A tyrosine, set in a β-strand between a leucine and a valine, was the most distinctive residue of the site on this target, a TNase-like domain-containing protein from Acinetobacter.

Target sequence: MTCSLVLFLNLNCISSIYANNPRYSSAGIVISNILYVVDGDTIHIKDKDEWKKIRLQGIDAPEKDQAFGKESMRVLANCLYKAKKIRIEWTEKDKYGRLLGKVLVDETDCNLSQIKQGYAWHYKFYQKDQTDRDRQLYSNAEIESRKSEIGLWKEKCPTPPWGWRRNNILKCS

The starting minibinder, 81 residues long: SELMFVMKGDDDDDNSEEKEQLNQRLKKLKQKLAKKLAKDDDDDDDDKFDDDDPIILIFIVDNNKDSLKKAEKQLKELLKQ

The two are predicted to dock like this:
Amino acid sequence: MTCSLVLFLNLNCISSIYANNPRYSSAGIVISNILYVVDGDTIHIKDKDEWKKIRLQGIDAPEKDQAFGKESMRVLANCLYKAKKIRIEWTEKDKYGRLLGKVLVDETDCNLSQIKQGYAWHYKFYQKDQTDRDRQLYSNAEIESRKSEIGLWKEKCPTPPWGWRRNNILKCS
Amino acid sequence: SELMFVMKGDDDDDNSEEKEQLNQRLKKLKQKLAKKLAKDDDDDDDDKFDDDDPIILIFIVDNNKDSLKKAEKQLKELLKQ
């Protein structure tokens, strides 16, 4: 790659510095055939000799004690059943050491599948962690699931998981 | 806790008795692992779960004798941890 002017050379060098942001330098790929499904948006996966905690990026599933929590967990497991290998593409760690990533089975994005089937919400409060493509895909999938009244959207006024965690249950008459 | 063991792959032409005995040993190992995981549910993260909460272990294994032997070894190693 060629730089055009001294100013553009500095911008290209600045771009390299930005591309080497420490947050993104920890990104990686995990491939495994052994995992736990903990709930509808969390798995633990065996990577060599270590268990790694994976938080499914861009979604928020009902809590285990919330309506549809156990169903959301089973639907995630059903996405994983079809795999010969399970591939995790993760972009960053959170402050608890969890890898924030996409769970891929062949050509299927299981994060997206959770939303499409009505067993997770698109997690919009921190959607900056997603690519623009995924942000659009996940947003559209939630809109379609709501319109189709499938899964958790069968409820008239479902409480989102972030509200459930704060005991902020929505009321509908 | 629930343990789901996913067996995948084509049937092979191997001795069905040896393969059946391998599968029975794997079944016992899966049961032992499920009991161990129910006792060790205390993880340090936001998604911590109770002893009564279901978990699903997925262990993808091809349905042939060599892969079943490798899975038995892997399960034994998991039980040691």

All structures and binding outcomes here were computed, not measured. A script made each variant from the best design so far, which I call the parent. Edited residues always belonged to the binder.

The first variant had alanine in place of Lys8 in the first strand, leucine in place of loop residues Asp45 and Gln81, and lysine in place of Leu78 in the second helix. Predicted binding was impaired. Neither this variant nor the starting design could be placed reliably on the target, so no contacts explained the difference.

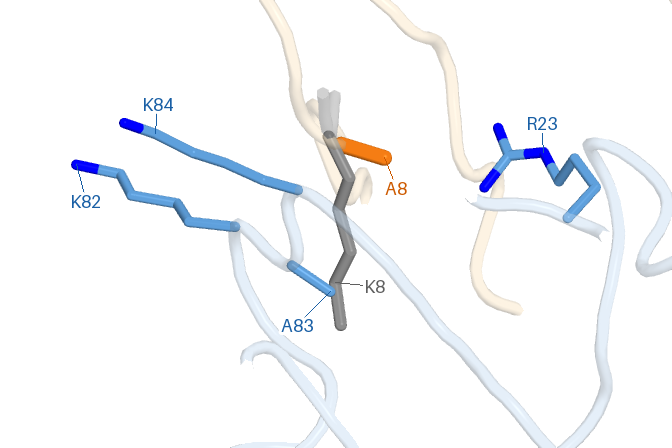
Alanine in place of Lys8 near target Arg23, Lys82, Ala83 and Lys84, with the parent overlaid on the new pose (old side chain gray, new orange, target residues blue). Only one of the repeated predictions is pictured each time, with dashes for its possible hydrogen bonds; the text follows the consensus of the predictions, so the two can differ.

With tyrosine in place of Leu37, in the first helix, the computed verdict was impairment. Again there was no dependable binding mode to interpret.

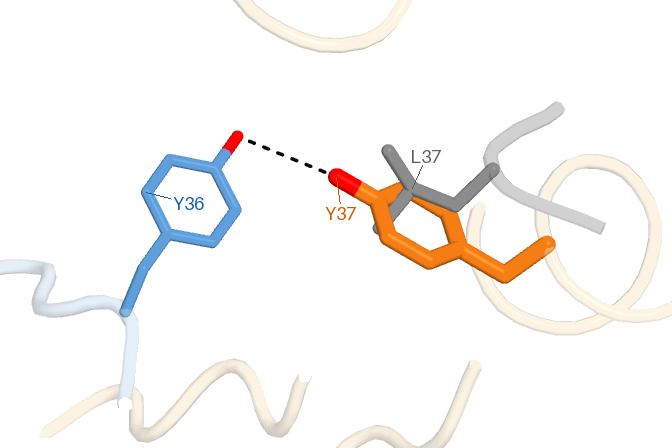
Tyrosine in place of Leu37 beside target Tyr36, with the parent overlaid on the new pose.

Asparagine in place of Asp45 and alanine in place of Asp46 in a loop, plus alanine in place of Leu57 and leucine in place of Ile60 in the second strand, were expected to leave the binder less able to bind. Its position remained unresolved.

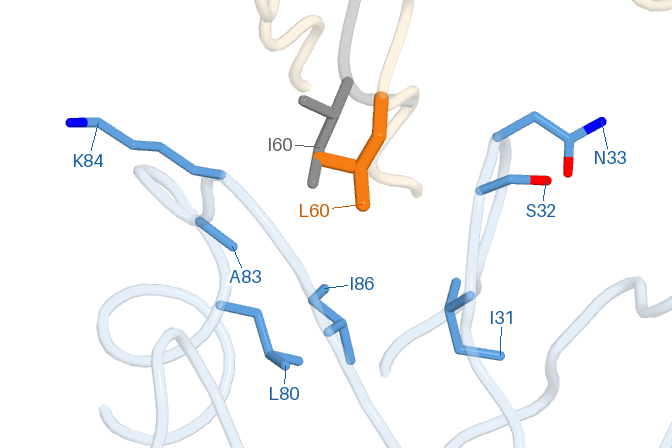
Leucine in place of Ile60 near target Asn33, Leu80, Ala83 and Lys84.

Tryptophan in place of both Asp44 and Gln81, with glutamate in place of both Ile55 and Ile58, was predicted to reduce affinity. Charging two hydrophobic positions in and beside the second strand may have hurt, but no reliable complex supported that guess.

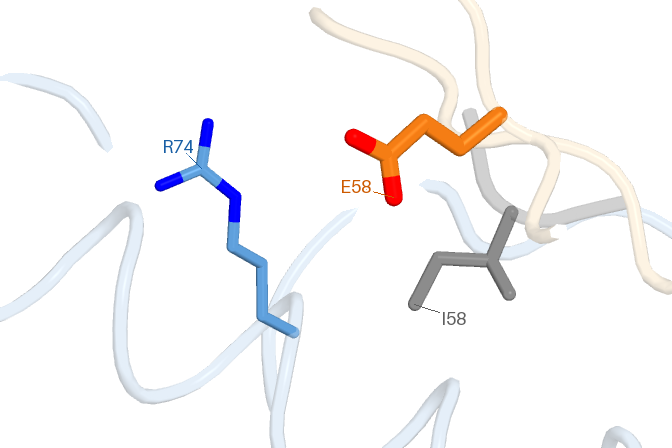
Glutamate in place of Ile58 near target Arg74, with the parent overlaid on the new pose.

With phenylalanine in place of Ile56, in the second strand, predicted binding was about preserved. A defined complex did appear: Phe56 formed a backbone-to-backbone hydrogen bond with target Val37 and rested against that valine and the target's helical Met73, Arg74 and Ala77. These plausible contacts brought no clear gain, and the starting design remained the parent.

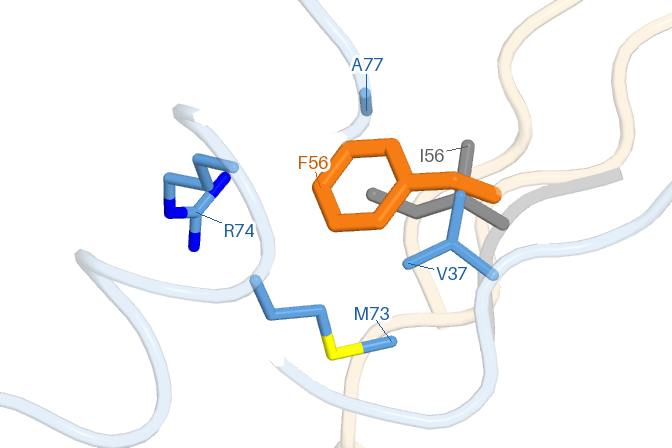
Phenylalanine in place of Ile56 among target Val37, Met73, Arg74 and Ala77.

When lysine was introduced in place of Ile60, the computed verdict was improvement. Where the parent had no settled position, this variant paired its backbone at residue 60 with target Asn33. Lys60 also lay against target Tyr81, Ala83 and Lys84 and hydrogen-bonded to the backbone of Leu80, Tyr81 and Ala83. A target helix ends there, and its exposed carbonyls probably suited an ammonium group on a long, flexible stem. This became the parent.

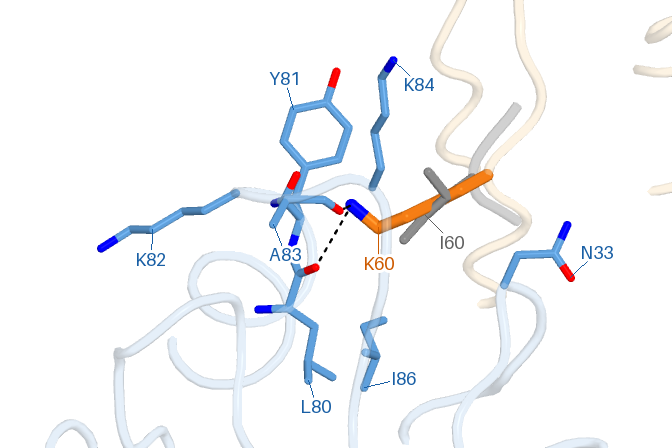
Lysine in place of Ile60 with target Asn33, Leu80, Tyr81, Ala83 and Lys84.

Histidine in place of Ile55, together with phenylalanine in place of Ile56, was expected to leave the binder less able to bind. Loop position 55 exchanged packing against target Tyr36 for a hydrogen bond to it, while Phe56 kept the isoleucine's contacts and added packing with target Val37. Lost nonpolar contact at 55 was a plausible cause, though neither edit was tested alone on this parent.

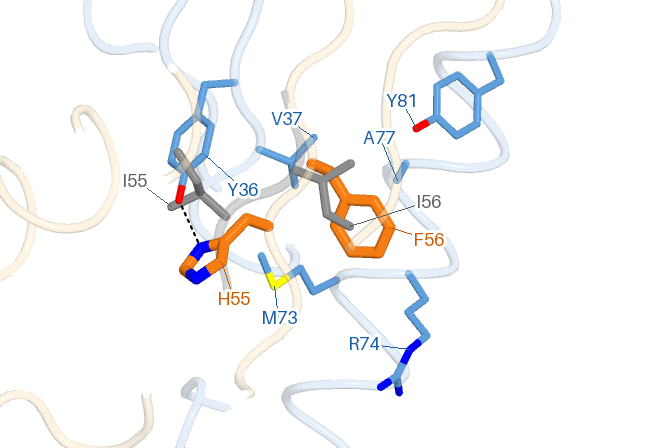
Histidine in place of Ile55 and phenylalanine in place of Ile56, with target Tyr36, Val37, Met73, Arg74 and Ala77.

Glutamate in place of Asp41 in the first helix, with serine in place of loop residue Pro54, was predicted to enhance affinity greatly. Asp41 had made no lasting contact, whereas Glu41, one methylene longer, hydrogen-bonded to target Tyr36 and His44 and pressed against Tyr36 and Val38. Pro54 had only grazed target Val38 and Met73, while Ser54 made a backbone hydrogen bond to target Lys64.

Elsewhere, binder Leu57 met target Ile34 and binder Gln74 hydrogen-bonded to target Asn33, although Lys60 lost its packing against target Ala83 and Lys84. Longer reach at 41 and a freer backbone at 54 could each have contributed. Both edits were carried forward.

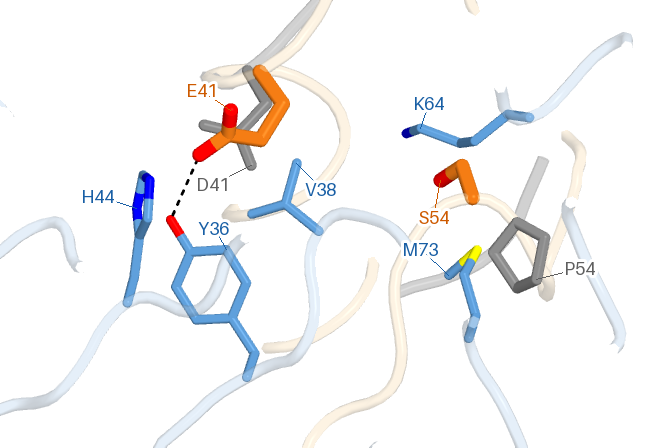
Glutamate in place of Asp41 and serine in place of Pro54, with target Tyr36, Val38, His44, Lys64 and Met73.

With methionine in place of Ile55, modelled binding was essentially preserved. Methionine kept the contact with target Tyr36 and reached Val38 too, while binder Asp52 and Gln74 gained contacts with target Lys64 and Ile34, respectively. However, binder Leu37 came off Tyr36, and Glu41 lost its Tyr36 hydrogen bond and Val38 packing. The changes seemed to cancel, and the parent stayed.

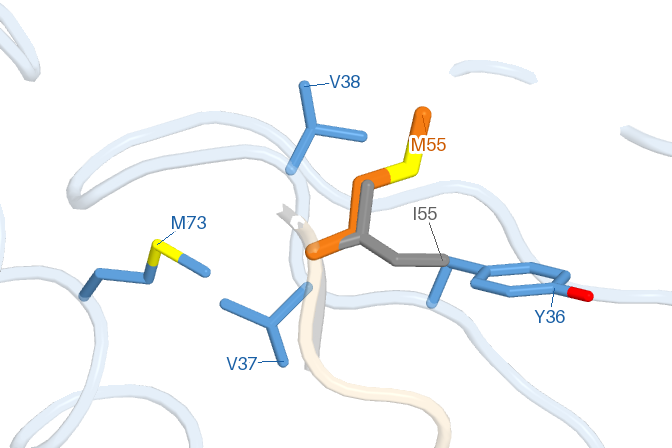
Methionine in place of Ile55 near target Tyr36, Val37, Val38 and Met73.

For histidine in place of loop residue Asp52 and alanine in place of Lys70 in the second helix, the computed verdict was impairment. Neither original residue had held the target steadily, nor did Ala70, and His52 merely brushed target Lys64 and Asp65. The cost may have been indirect: Glu41 again lost its Tyr36 hydrogen bond and Val38 packing, and binder Leu57 left target Ile34. Gains including a salt bridge from binder Glu77 to target Lys46 apparently did not compensate.

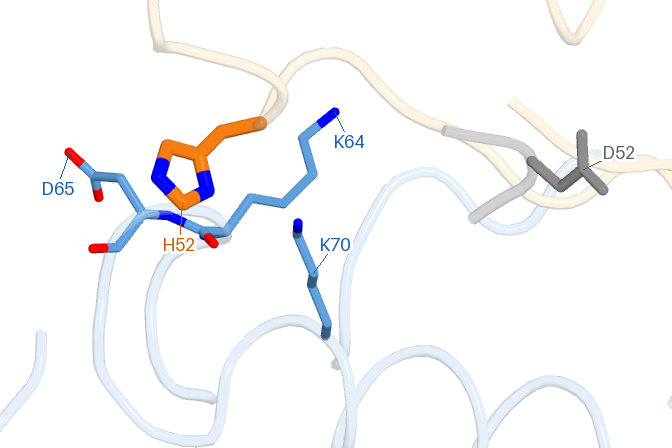
Histidine in place of Asp52 near target Lys64 and Asp65, with the parent overlaid on the new pose.

Phenylalanine in place of Glu41 was expected to leave the binder far less able to bind. The ring retained none of glutamate's contacts with target Tyr36, Val38 and His44. Binder Leu57 and Phe59 also lost their packing on the target strand, although binder Asp62 gained a salt bridge to target Lys84. This single edit suggested that position 41 needed hydrogen-bonding ability as well as reach, since aspartate was shorter and phenylalanine had no polar tip.

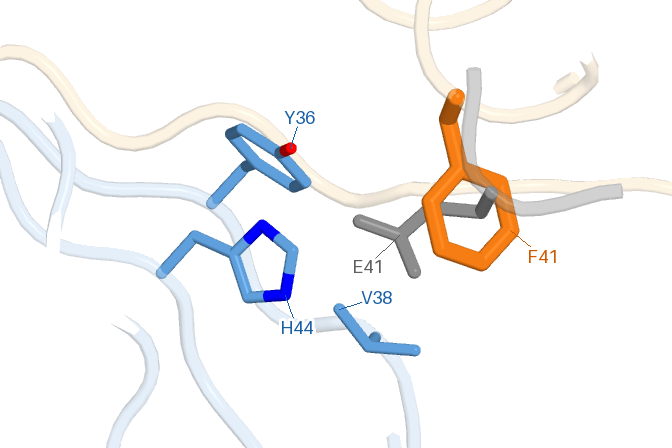
Phenylalanine in place of Glu41 with target Tyr36, Val38 and His44.

Glycine in place of Leu37, alanine in place of Leu75 and glutamate in place of both Ile58 and Gln81 were predicted to reduce affinity sharply. No reliable complex remained. In the parent, Leu37 had leaned on target Tyr36 and Trp51, and Ile58 had paired with the backbone of target Leu35 while nestling against Leu35 and Ala77. The other two positions had made only glancing contact. A charge on that nonpolar patch and a helix-loosening glycine were both reasonable suspects.

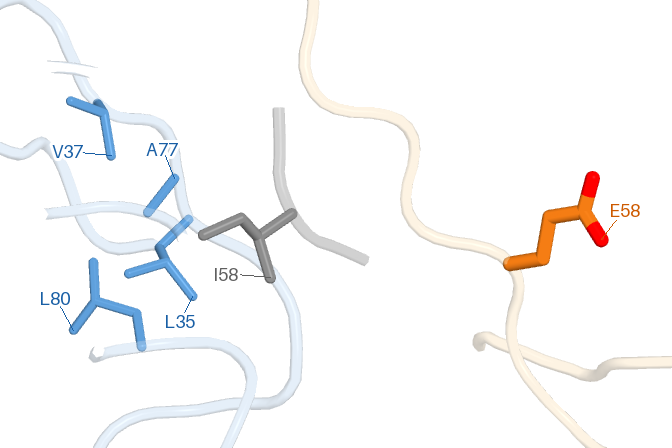
Glutamate in place of Ile58, overlaid on the parent's pose, with target Leu35, Val37, Ala77 and Leu80.

With tryptophan in place of Leu37, serine in place of Lys60 and phenylalanine in place of both Ile55 and Leu78, predicted binding was impaired. Trp37 lost the leucine's contacts with target Tyr36 and Trp51. Ser60 kept the backbone pairing with target Asn33 but lost the hydrogen bond to Leu80, presumably for lack of length, and Glu41 lost part of its hold too. Phe55 still met target Tyr36 and Phe78 settled against target Ile34, but that did not rescue the set.

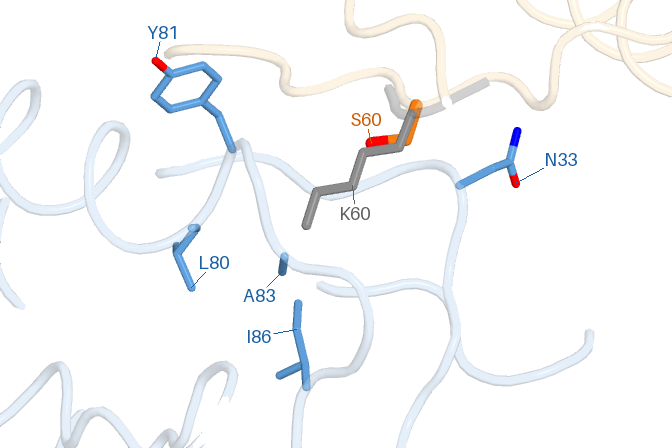
Serine in place of Lys60 near target Asn33, Leu80, Tyr81 and Ala83.

For valine in place of Leu33, threonine in place of Ile56, leucine in place of Ile58 and phenylalanine in place of Gln74, the computed verdict was severe impairment. The binder no longer docked convincingly. Leu33 had only skimmed target Ile34, but Gln74 had hydrogen-bonded to target Asn33, and both isoleucines had paired with the target strand while touching its helix. Altered polarity and branching there may have spoiled the fit, though no edit could be singled out.

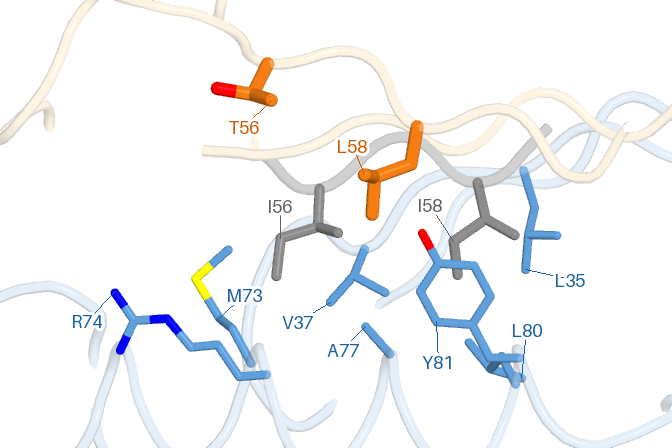
Threonine in place of Ile56 and leucine in place of Ile58, overlaid on the parent's pose, with target Leu35, Val37, Met73, Arg74 and Ala77.

Glutamate in place of Lys60 was expected to leave the binder much less able to bind. Lysine had engaged target Asn33 and the backbone of Leu80, and without it the complex became undefined. A carboxylate cannot donate hydrogen bonds to carbonyls and was probably repelled by the partial negative charge at the helix end.

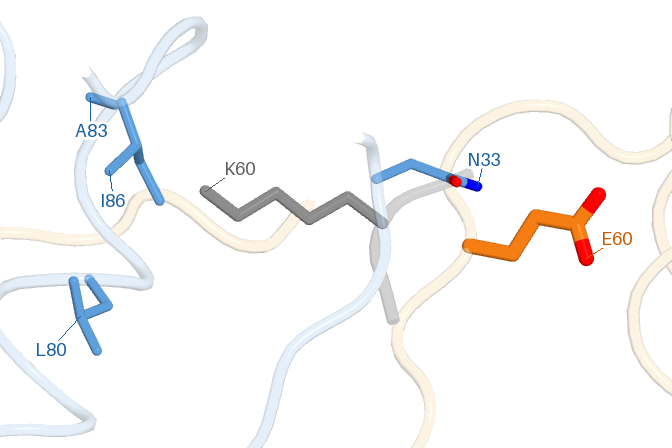
Glutamate in place of Lys60, overlaid on the parent's pose, with target Asn33, Leu80, Ala83 and Ile86.

Methionine in place of Lys30 in the first helix, with asparagine in place of Asp50, histidine in place of Asp52 and valine in place of Ile55 in the loop, was predicted to enhance affinity. Val55 sat against target Tyr36 as isoleucine had, and the other positions made no persistent contact before or after, so the contacts did not explain the gain. Less charge crowding in the very acidic loop was one possibility. All four edits passed into the new parent.

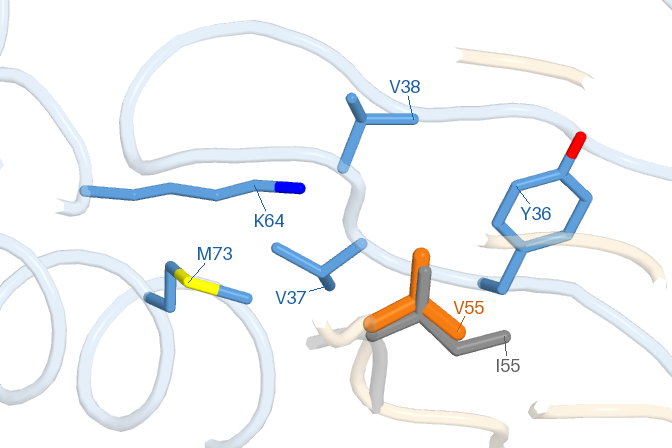
Valine in place of Ile55 near target Tyr36, Val37, Val38, Lys64 and Met73.

With alanine in place of Asp42 in the first helix and glutamate in place of loop residue Asp51, predicted binding was about preserved. Neither position engaged the target steadily in either form, and the edits were not kept.

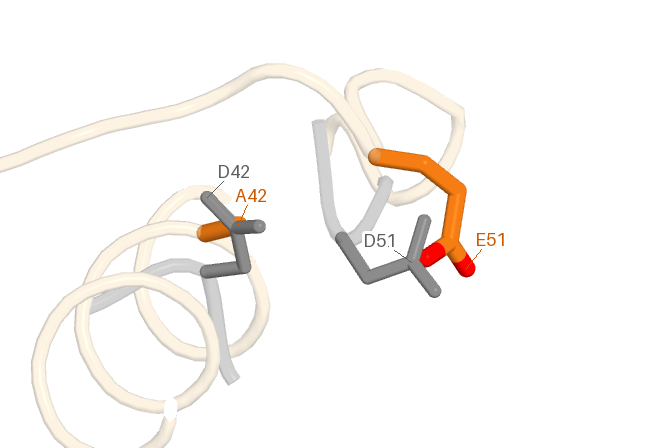
Alanine in place of Asp42 and glutamate in place of Asp51, with no target residue near enough to draw.

For lysine in place of Glu2, isoleucine in place of Leu37, leucine in place of Glu41 and tryptophan in place of Lys60, the computed verdict was impairment. In the first strand, Glu2's salt bridge with target Arg74 gave way to neighboring positive charges. Ile37 still touched target Tyr36, but Leu41 kept only the Val38 contact, losing the hydrogen bonds to Tyr36 and His44. The binder shifted, and Trp60, still paired with target Asn33, spread across a surface including target Leu11, Ile31, Leu35, Tyr81 and Ile86. That broad packing apparently failed to offset the lost polar interactions.

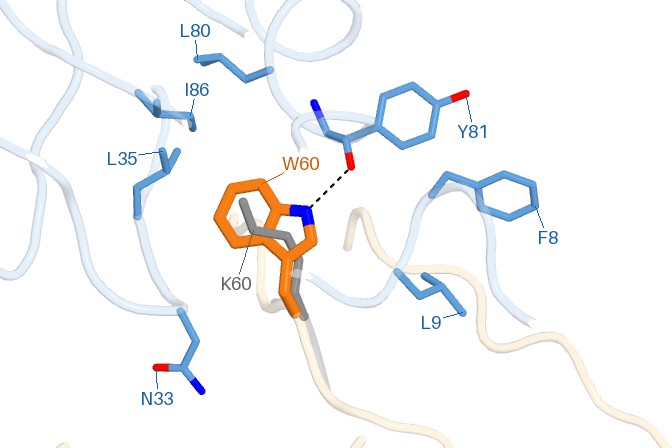
Tryptophan in place of Lys60 near target Asn33, Leu35, Tyr81 and Ile86, with the parent overlaid on the new pose.

The best design overall therefore carried Met30, Glu41, Asn50, His52, Ser54, Val55 and Lys60. It was predicted to bind far better than the start, with a confidently modelled interface.

Its sequence: SELMFVMKGDDDDDNSEEKEQLNQRLKKLMQKLAKKLAKDEDDDDDDKFNDHDSVILIFKVDNNKDSLKKAEKQLKELLKQ

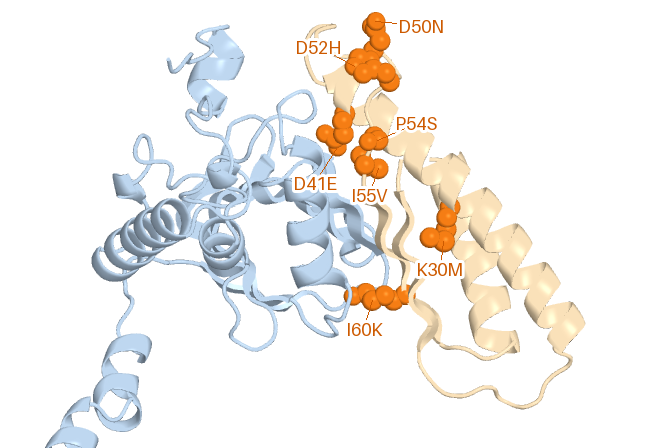
The whole final complex, with the target pale blue, the binder pale orange and side chains that differ from the start as orange spheres.

The predictions favored a binder strand paired along the target's, with positions 56, 58 and 60 bonded through the backbone to target Val37, Leu35 and Asn33. Isoleucines at 56 and 58 covered target Leu35 and the helix face of Met73, Arg74, Ala77 and Tyr81, helped by binder Met4 and Val6, while Leu57 and Phe59 lay over target Ile34. The clearest preferences were lysine at 60, reaching the backbone at the target helix's end, and glutamate at 41, reaching target Tyr36 and His44. That tyrosine also seemed best served by aliphatic neighbors: leucine at 37 and valine, isoleucine or methionine at 55. Around the rim, binder Glu2 and Asp44 formed salt bridges with target Arg74 and Lys53, and Ser54 and Gln74 hydrogen-bonded to target Lys64 and Asn33, though none of these was tested alone.

The predictions argued most directly against an acid at 60 or phenylalanine at 41. On the weaker evidence of combined edits, they also disfavored polar or charged side chains at 55, 56 and 58, glycine or tryptophan at 37, and a positive charge facing target Arg74.